The target was an HTH araC/xylS-type domain-containing protein from Paenibacillus.

Target sequence: MREIQSKYGLQDLICWMDVIIQKWMEQTRKEMGEKKSNKLVEQVKHYVEMNYAEEISFEAIAKGLFVHPKYLSQLFKRVTGENFVSYVNGYRIQRAMELLQSGHYMVYEVSEMTGFRNATYFSQVFKMLTGKSPSEVG

Starting nanobody, numbered sequentially along the chain: QVQLQESGGGLVQAGGSLRLSCAASGNISSPNYMGWYRQAPGKEREFVAAIFQGGITTYADSVKGRFTISRDNAKNTVYLQMNSLKPEDTAVYYCASSGLQYWGQGTQVTVSS

This is the structural model for those sequences.
């Protein structure tokens, strides 16, 4: 007689359900971790948008978010594909383009208004990202 | 880790069109900056076109009016539509992101006269 014994069948079912529950718990942890990580990155981006004209301390941002700077740096790069310095420079140059195209400001004013403290560096980054010097635009 | 893959290059007659694509791999939000650069044999790499997250675009004077850069943020992909191609446009085309920190391997564009 090849009847399935209830003892073995029940124990197999319990084992299988435990595997499924463990997989569900792991997936839930992953999803909640990804949501928290995305929120942290959006908070960093928002900080840059609100403060790009000033000196920005990544260490201070991490402290305010209650995370270690190294973790936040690695997280930001992983989620956005950009390191923090490159992200800030890109945002600043986008703003600089807008200001120069308005026709209302001199190049040195735009450099200062967008948070660049070195006019030579500003011009180099601007040309690398736009193909033109700031004076060619403004 | 970010990986960029260019595609869409090929051989085309002068006056023709090609559309280049640059796809960013991984679980990445849209980059702040995506740019196209090109390098002909024996020449330095030169800027072609760029698009910022805010939608601002910029073009080299040599391609303005003929090339159009665009992006699909949902696919993390940037496109370069190249119209009215000239033999002078022959080059390896590279895409770059993150303020030129990441580059693709390039795609060859050859425009025959």
């Amino acid at each position: 007689m090849r009847e399935i014994q209830s003892k073995y069948g029940l124990q197999d079912l319990i084992c299988w359900m435990d595997v499924i529950i463990q997989k569900w718990m792991e997936q839930t942890r992953k999803e909640m971790g990804e949501k928290k990580s995305n929120k942290l990155v959006e908070q960093v981006k928002h900080y840059v948008e609100m403060n790009y004209a000033e000196e920005i301390s990544f260490e201070a941002i991490a402290k305010g978010l209650f995370v270690h700077p190294k973790y936040l740096s690695q997280l930001f790069k992983r989620v956005t594909g950009e390191n923090f310095v490159s992200y800030v420079n890109g945002y600043r140059i986008q703003r600089a383009m807008e200001l120069l195209q308005s026709g209302h400001y001199m190049v040195y004013e735009v450099s200062e208004m967008t948070g660049f403290r070195n006019a030579t560096y500003f011009s180099q980054v601007f040309k690398m990202l736009t193909g033109k010097s700031p004076s060619e635009v403004g | 880790q970010v990986q960029l893959q260019e595609s869409g290059g090929g051989l085309v007659q002068a006056g023709g069109s090609l559309r280049l694509s640059c796809a960013a791999s991984g679980n990445i939000s849209s980059p702040n900056y995506m740019g196209w650069y090109r390098q002909a044999p024996g020449k330095e790499r030169e800027f072609v076109a760029a698009i910022f997250q805010g939608g601002i675009t910029t073009y080299a004077d040599s391609v303005k009016g003929r090339f159009t850069i665009s992006r699909d943020n949902a696919k993390n992909t940037v496109y370069l539509q190249m119209n009215s191609l000239k033999p002078e446009d022959t080059a390896v085309y590279y895409c770059a992101s993150s303020g030129l920190q990441y580059w693709g391997q390039g795609t060859q564009v050859t425009v025959s006269s």

All structures and binding effects described here were predicted by computation, not measured in a laboratory.

## Variant 1: T58→P

Binder T58, in CDR2, lay against target T130 and hydrogen-bonded to its backbone. With T58→P, the predicted interaction was reinforced, and the swap entered the parent sequence. Proline kept the T130 contact and reached target M97, although its predecessor's hydrogen bond was lost, as was one from binder N32 to the target Y87 backbone. A rigid, nonpolar ring probably suited this patch better than a hydroxyl group.

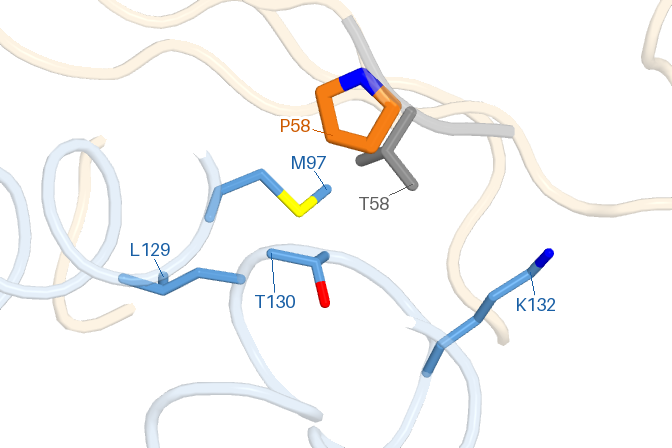
T58→P near target M97, L129, T130 and K132, with the old side chain gray, the new one orange and target residues blue. Each close-up shows one of several predicted models, with close polar atoms joined by dashes; the text follows the consensus of the predictions, so the two can differ.

## Variant 2: Y33→E

Binder Y33, in CDR1, rested on target L129 and hydrogen-bonded to its backbone. Relative to the parent sequence, predicted binding deteriorated sharply with Y33→E. The variant could not be placed reliably on the target. Glutamate probably failed to replace the ring's nonpolar surface and brought a charge beside a leucine.

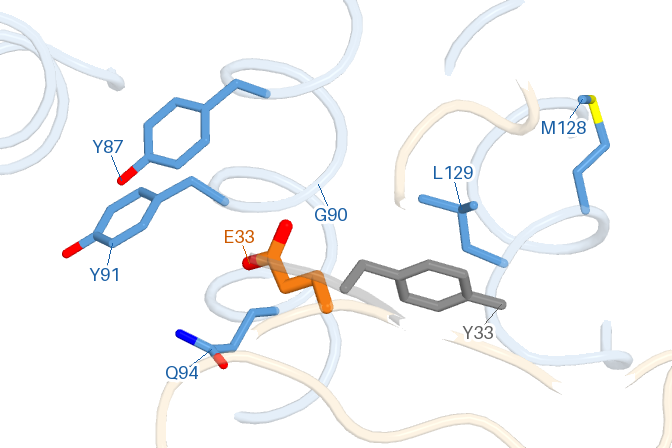
Y33→E, overlaid on the earlier design's pose, near target Y87, G90, Y91, Q94, M128 and L129.

## Variant 3: Q53→R

Binder Q53, in CDR2, hydrogen-bonded through its backbone to target Q94. Following Q53→R, modelled binding was reduced. Arginine only grazed target E49, Y87 and Q94. It apparently gave up the hydrogen bond without forming a salt bridge to E49 in return.

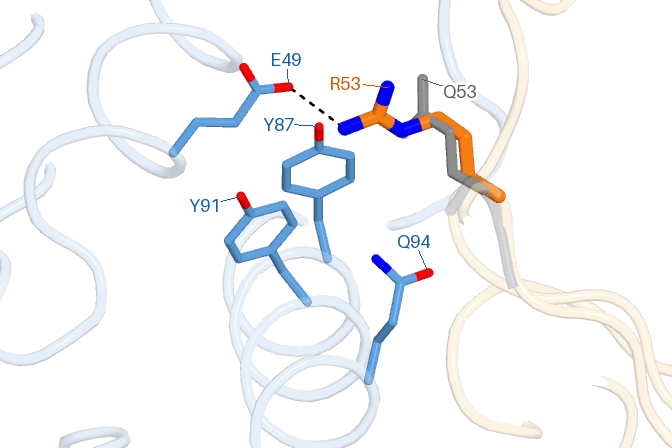
Q53→R near target E49, Y87, Y91 and Q94.

## Variant 4: G55→M

Binder G55, also in CDR2, just brushed target Q94. The predicted result of G55→M was a loss. Methionine found no consistent partner on the target. The contacts did little to explain the decline, though the loop may have needed a backbone shape that glycine adopts easily.

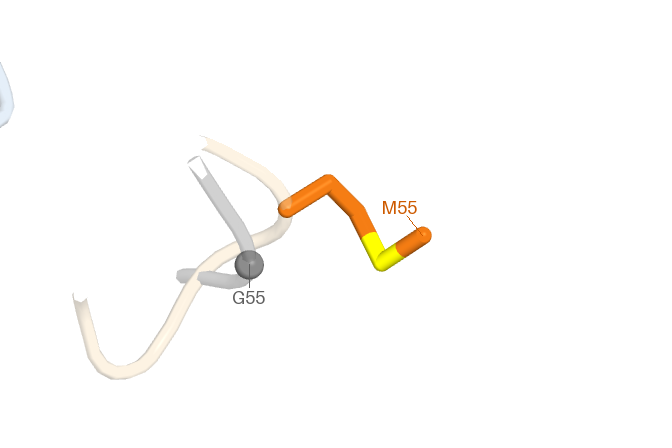
G55→M, with no target residue close enough to be drawn.

## Variant 5: P31→R

Binder P31, in CDR1, had no lasting contact with the target. Between the parent sequence and the P31→R variant, neither was clearly the better predicted binder, so the parent was retained. Arginine hydrogen-bonded to the target T80 backbone and lay against G81 and E82. Binder V2, N27 and S30 also gained contacts with target K77, V79 and T80, respectively. Losing proline's rigidity may have offset these additions.

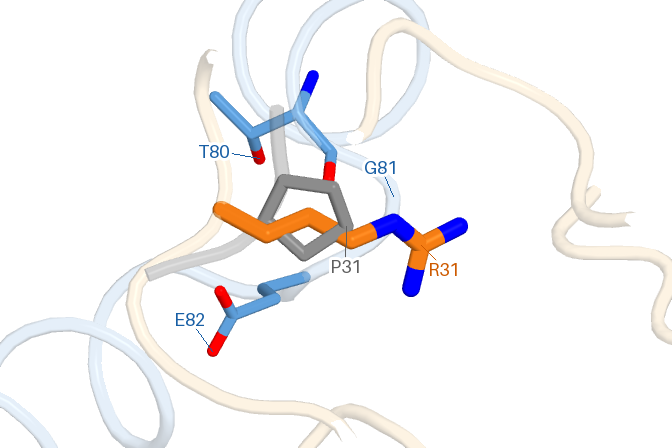
P31→R near target T80, G81 and E82.

## Variant 6: N32→L

Binder N32, in CDR1, sat against target E82 and Y87. N32→L was predicted to roughly preserve affinity and was not carried forward. Leucine kept Y87 and exchanged E82 for target G90 and Y91, which suggested that polar and nonpolar side chains could find comparable seats here.

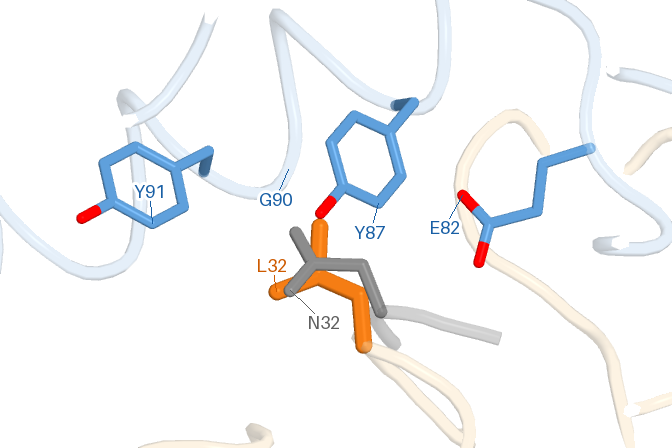
N32→L near target E82, Y87, G90 and Y91.

## Variant 7: S98→G

Binder S98, in CDR3, hydrogen-bonded to target E82 and the S86 backbone. S98→G strengthened the modelled interaction and joined P58 in the parent sequence. Glycine made only glancing contact with the same two residues. Direct contacts therefore did not explain the gain; removing the side chain may have relieved crowding or let the loop settle differently.

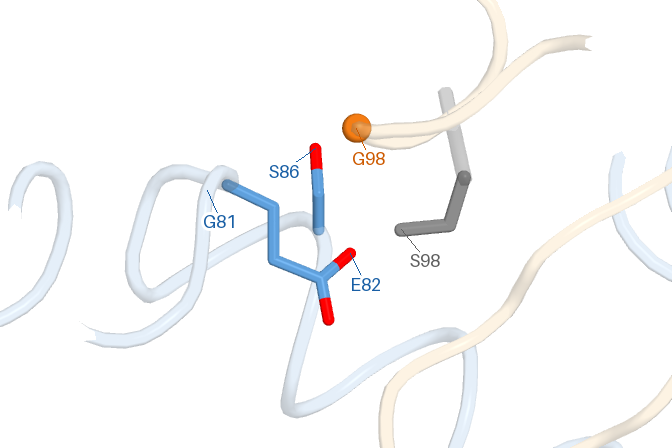
S98→G near target G81, E82 and S86, with the old binder overlaid on the new pose.

## Variant 8: Y33→V

Binder Y33 again started with its packing and hydrogen bond to target L129. Predicted binding fell below that of the parent sequence with Y33→V. Valine still touched L129 but lacked the hydrogen bond. Binder G98 gained a backbone bond to target S86, while binder I28 and Q53 lost their packing on target G81 and Y87. The penalty was milder than with glutamate, suggesting that nonpolar contact supplied part of tyrosine's contribution.

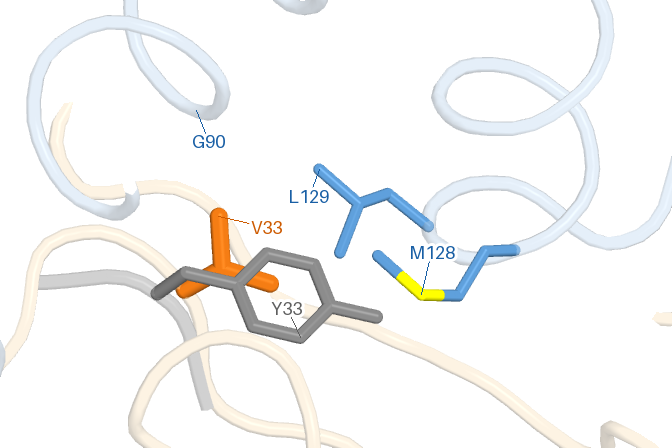
Y33→V near target G90, M128 and L129.

## Variant 9: G98→L

Binder G98 lightly touched target E82 and S86. After G98→L, computed binding was greatly reduced. Leucine pressed against target E82, S86, Y87, G90 and L129, but binder I28, F52 and Q53 lost packing on target G81, G90 and Y87, respectively. The added bulk seemed to wedge other loops away from their positions.

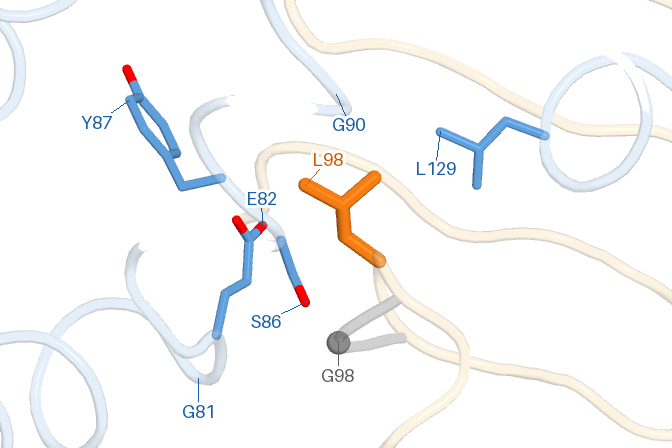
G98→L near target G81, E82, S86, Y87, G90 and L129.

## Variant 10: G98→H

Histidine next replaced binder G98 beside target E82 and S86. The prediction for G98→H was a large loss. H98 hydrogen-bonded to the target T80 backbone and, through its own backbone, to S86, and it packed against G81 and E82. Binder Q53, L100 and Q101 gained contacts, but V2 and I28 left target G81, and F52 left target G90. New polar bonds apparently could not compensate for this displacement.

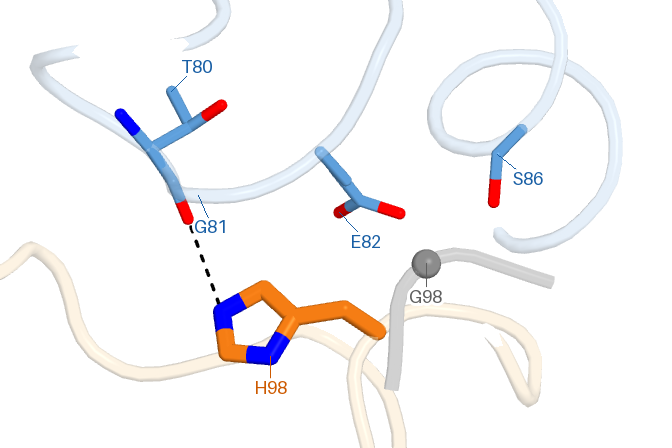
G98→H near target T80, G81, E82 and S86.

## Variant 11: G98→F

Phenylalanine was also placed at binder G98, which skimmed target E82 and S86. Of the parent sequence and the G98→F variant, the parent was by far the better predicted binder. The ring lay on target G81 and E82, and binder L100 reached target L129, but binder F52, Q53 and Y102 lost packing on target G90, Y87 and K77. All three bulky replacements cost the F52 contact with G90, pointing to limited room at position 98.

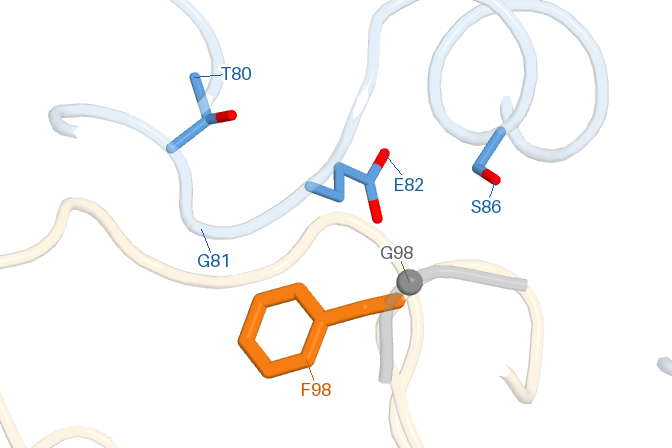
G98→F near target T80, G81, E82 and S86.

## Variant 12: F52→N

Binder F52, in CDR2, nestled among target G90, I93, Q94, M97, L129 and T130. F52→N was predicted to reduce affinity severely. No dependable bound arrangement emerged. A small amide probably could not fill this largely hydrophobic hollow between two helices.

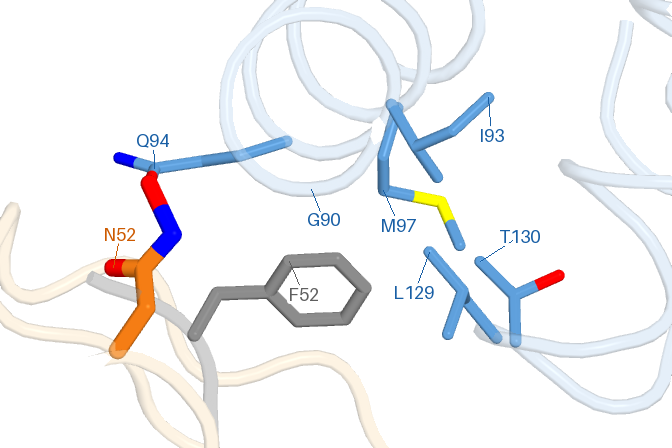
F52→N near target G90, I93, Q94, M97, L129 and T130.

## Variant 13: P58→G

Binder P58 rested against target M97 and T130. With P58→G, the predicted interaction was badly undermined, and the binder's placement became uncertain. Glycine removed both the ring's packing surface and its backbone restraint, either of which could have mattered.

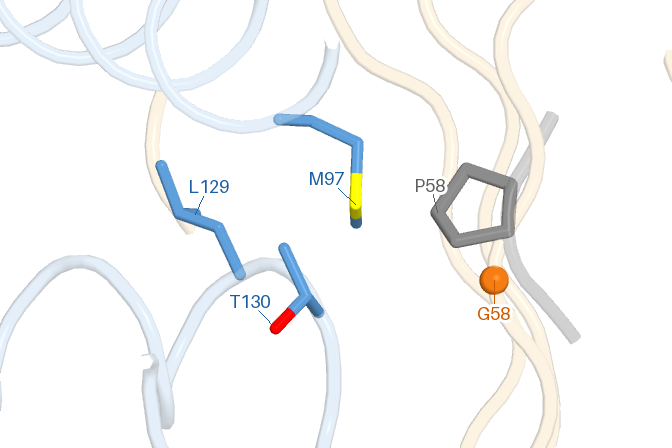
P58→G near target M97, L129 and T130.

## Variant 14: Y102→D

Binder Y102, in CDR3, lay against target K77 and hydrogen-bonded to it. Relative to the parent sequence, predicted binding improved with Y102→D, and the swap was kept alongside P58 and G98. Aspartate formed a salt bridge with K77, and the binder G98 backbone gained a hydrogen bond to target E82. A negative charge likely complemented the lysine better than a neutral ring did.

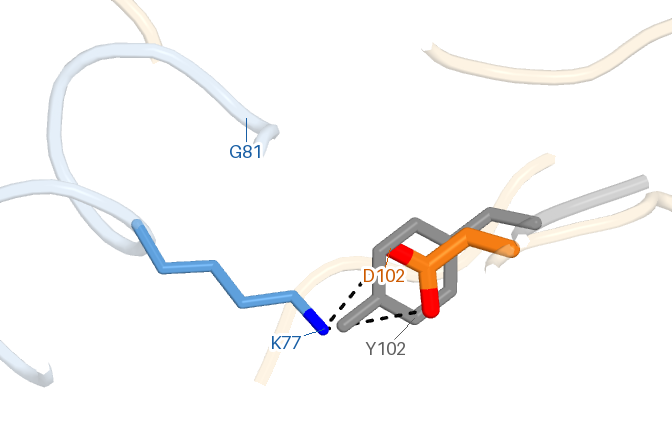
Y102→D near target K77 and G81.

## Variant 15: F52→S

Binder F52 still occupied the hollow lined by target G90, I93, Q94, M97, L129 and T130. Following F52→S, modelled binding was much weaker. As with asparagine, the complex could not be modelled with confidence, supporting the inference that the large nonpolar ring anchored the interface.

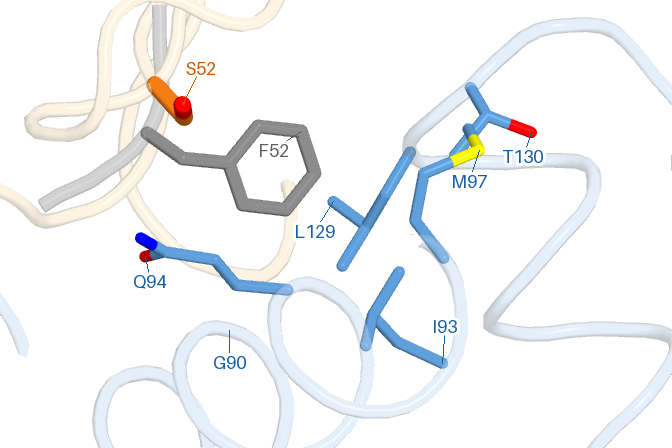
F52→S near target G90, I93, Q94, M97, L129 and T130.

## Variant 16: A50→Y

Binder A50, in CDR2, made only marginal contact with target L129. A50→Y produced a large predicted loss. The new tyrosine packed on L129, while binder Y33 lost both of its interactions with that residue. CDR1 also rearranged: binder N32 exchanged its hydrogen bond to the target T80 backbone for one to K45, and binder S29 and S30 bonded to target N38 and V79. The new ring probably crowded Y33 out of a more productive position.

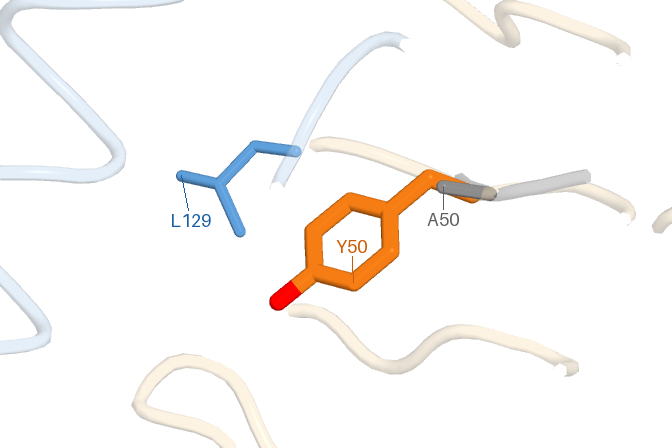
A50→Y near target L129.

## Variant 17: P58→T

Binder P58 packed against target T130 in the current parent sequence. The reversion P58→T was predicted to reduce affinity. Threonine also packed on T130, so the contacts did not explain the difference. The order of proline, then threonine, then glycine was consistent with a benefit from backbone rigidity.

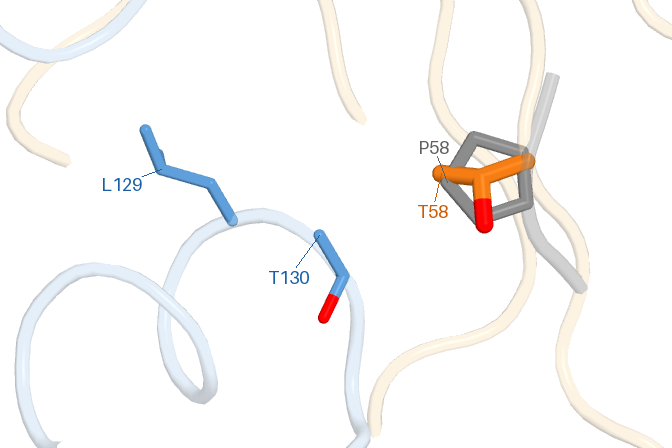
P58→T near target L129 and T130.

## Final design and target preferences

The best design carried T58→P + S98→G + Y102→D. It was predicted to bind far better than the starting nanobody, with a confidently modelled interface.

Final sequence: QVQLQESGGGLVQAGGSLRLSCAASGNISSPNYMGWYRQAPGKEREFVAAIFQGGITPYADSVKGRFTISRDNAKNTVYLQMNSLKPEDTAVYYCASGGLQDWGQGTQVTVSS

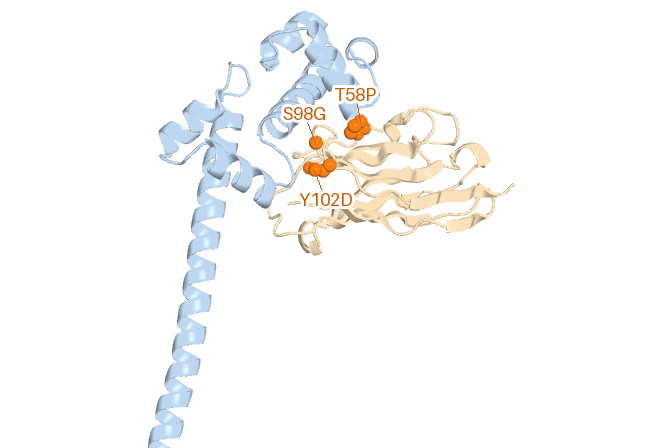
The whole final complex, with the target pale blue, the binder pale orange and side chains that differ from the start shown as orange spheres.

The predictions favored a hydrophobic center with polar contacts around it. At the center, they preferred a large nonpolar ring at binder position 52, facing target I93, M97 and L129; tyrosine at 33, able both to pack on L129 and to reach its backbone; and proline at 58, against target T130. In CDR3, they favored glycine at 98 beside target E82 and aspartate at 102 opposite target K77. Binder Y37 and D61 added a hydrogen bond to the target M128 backbone and a salt bridge to K132, although neither was varied.

Binder positions 31 and 32 tolerated the swaps tried, whereas 53 and 55 did better with their original glutamine and glycine. The predictions weighed most heavily against small polar residues at 52, glutamate at 33, glycine at 58 and bulk at 50 or 98, where new contacts came at the expense of existing ones.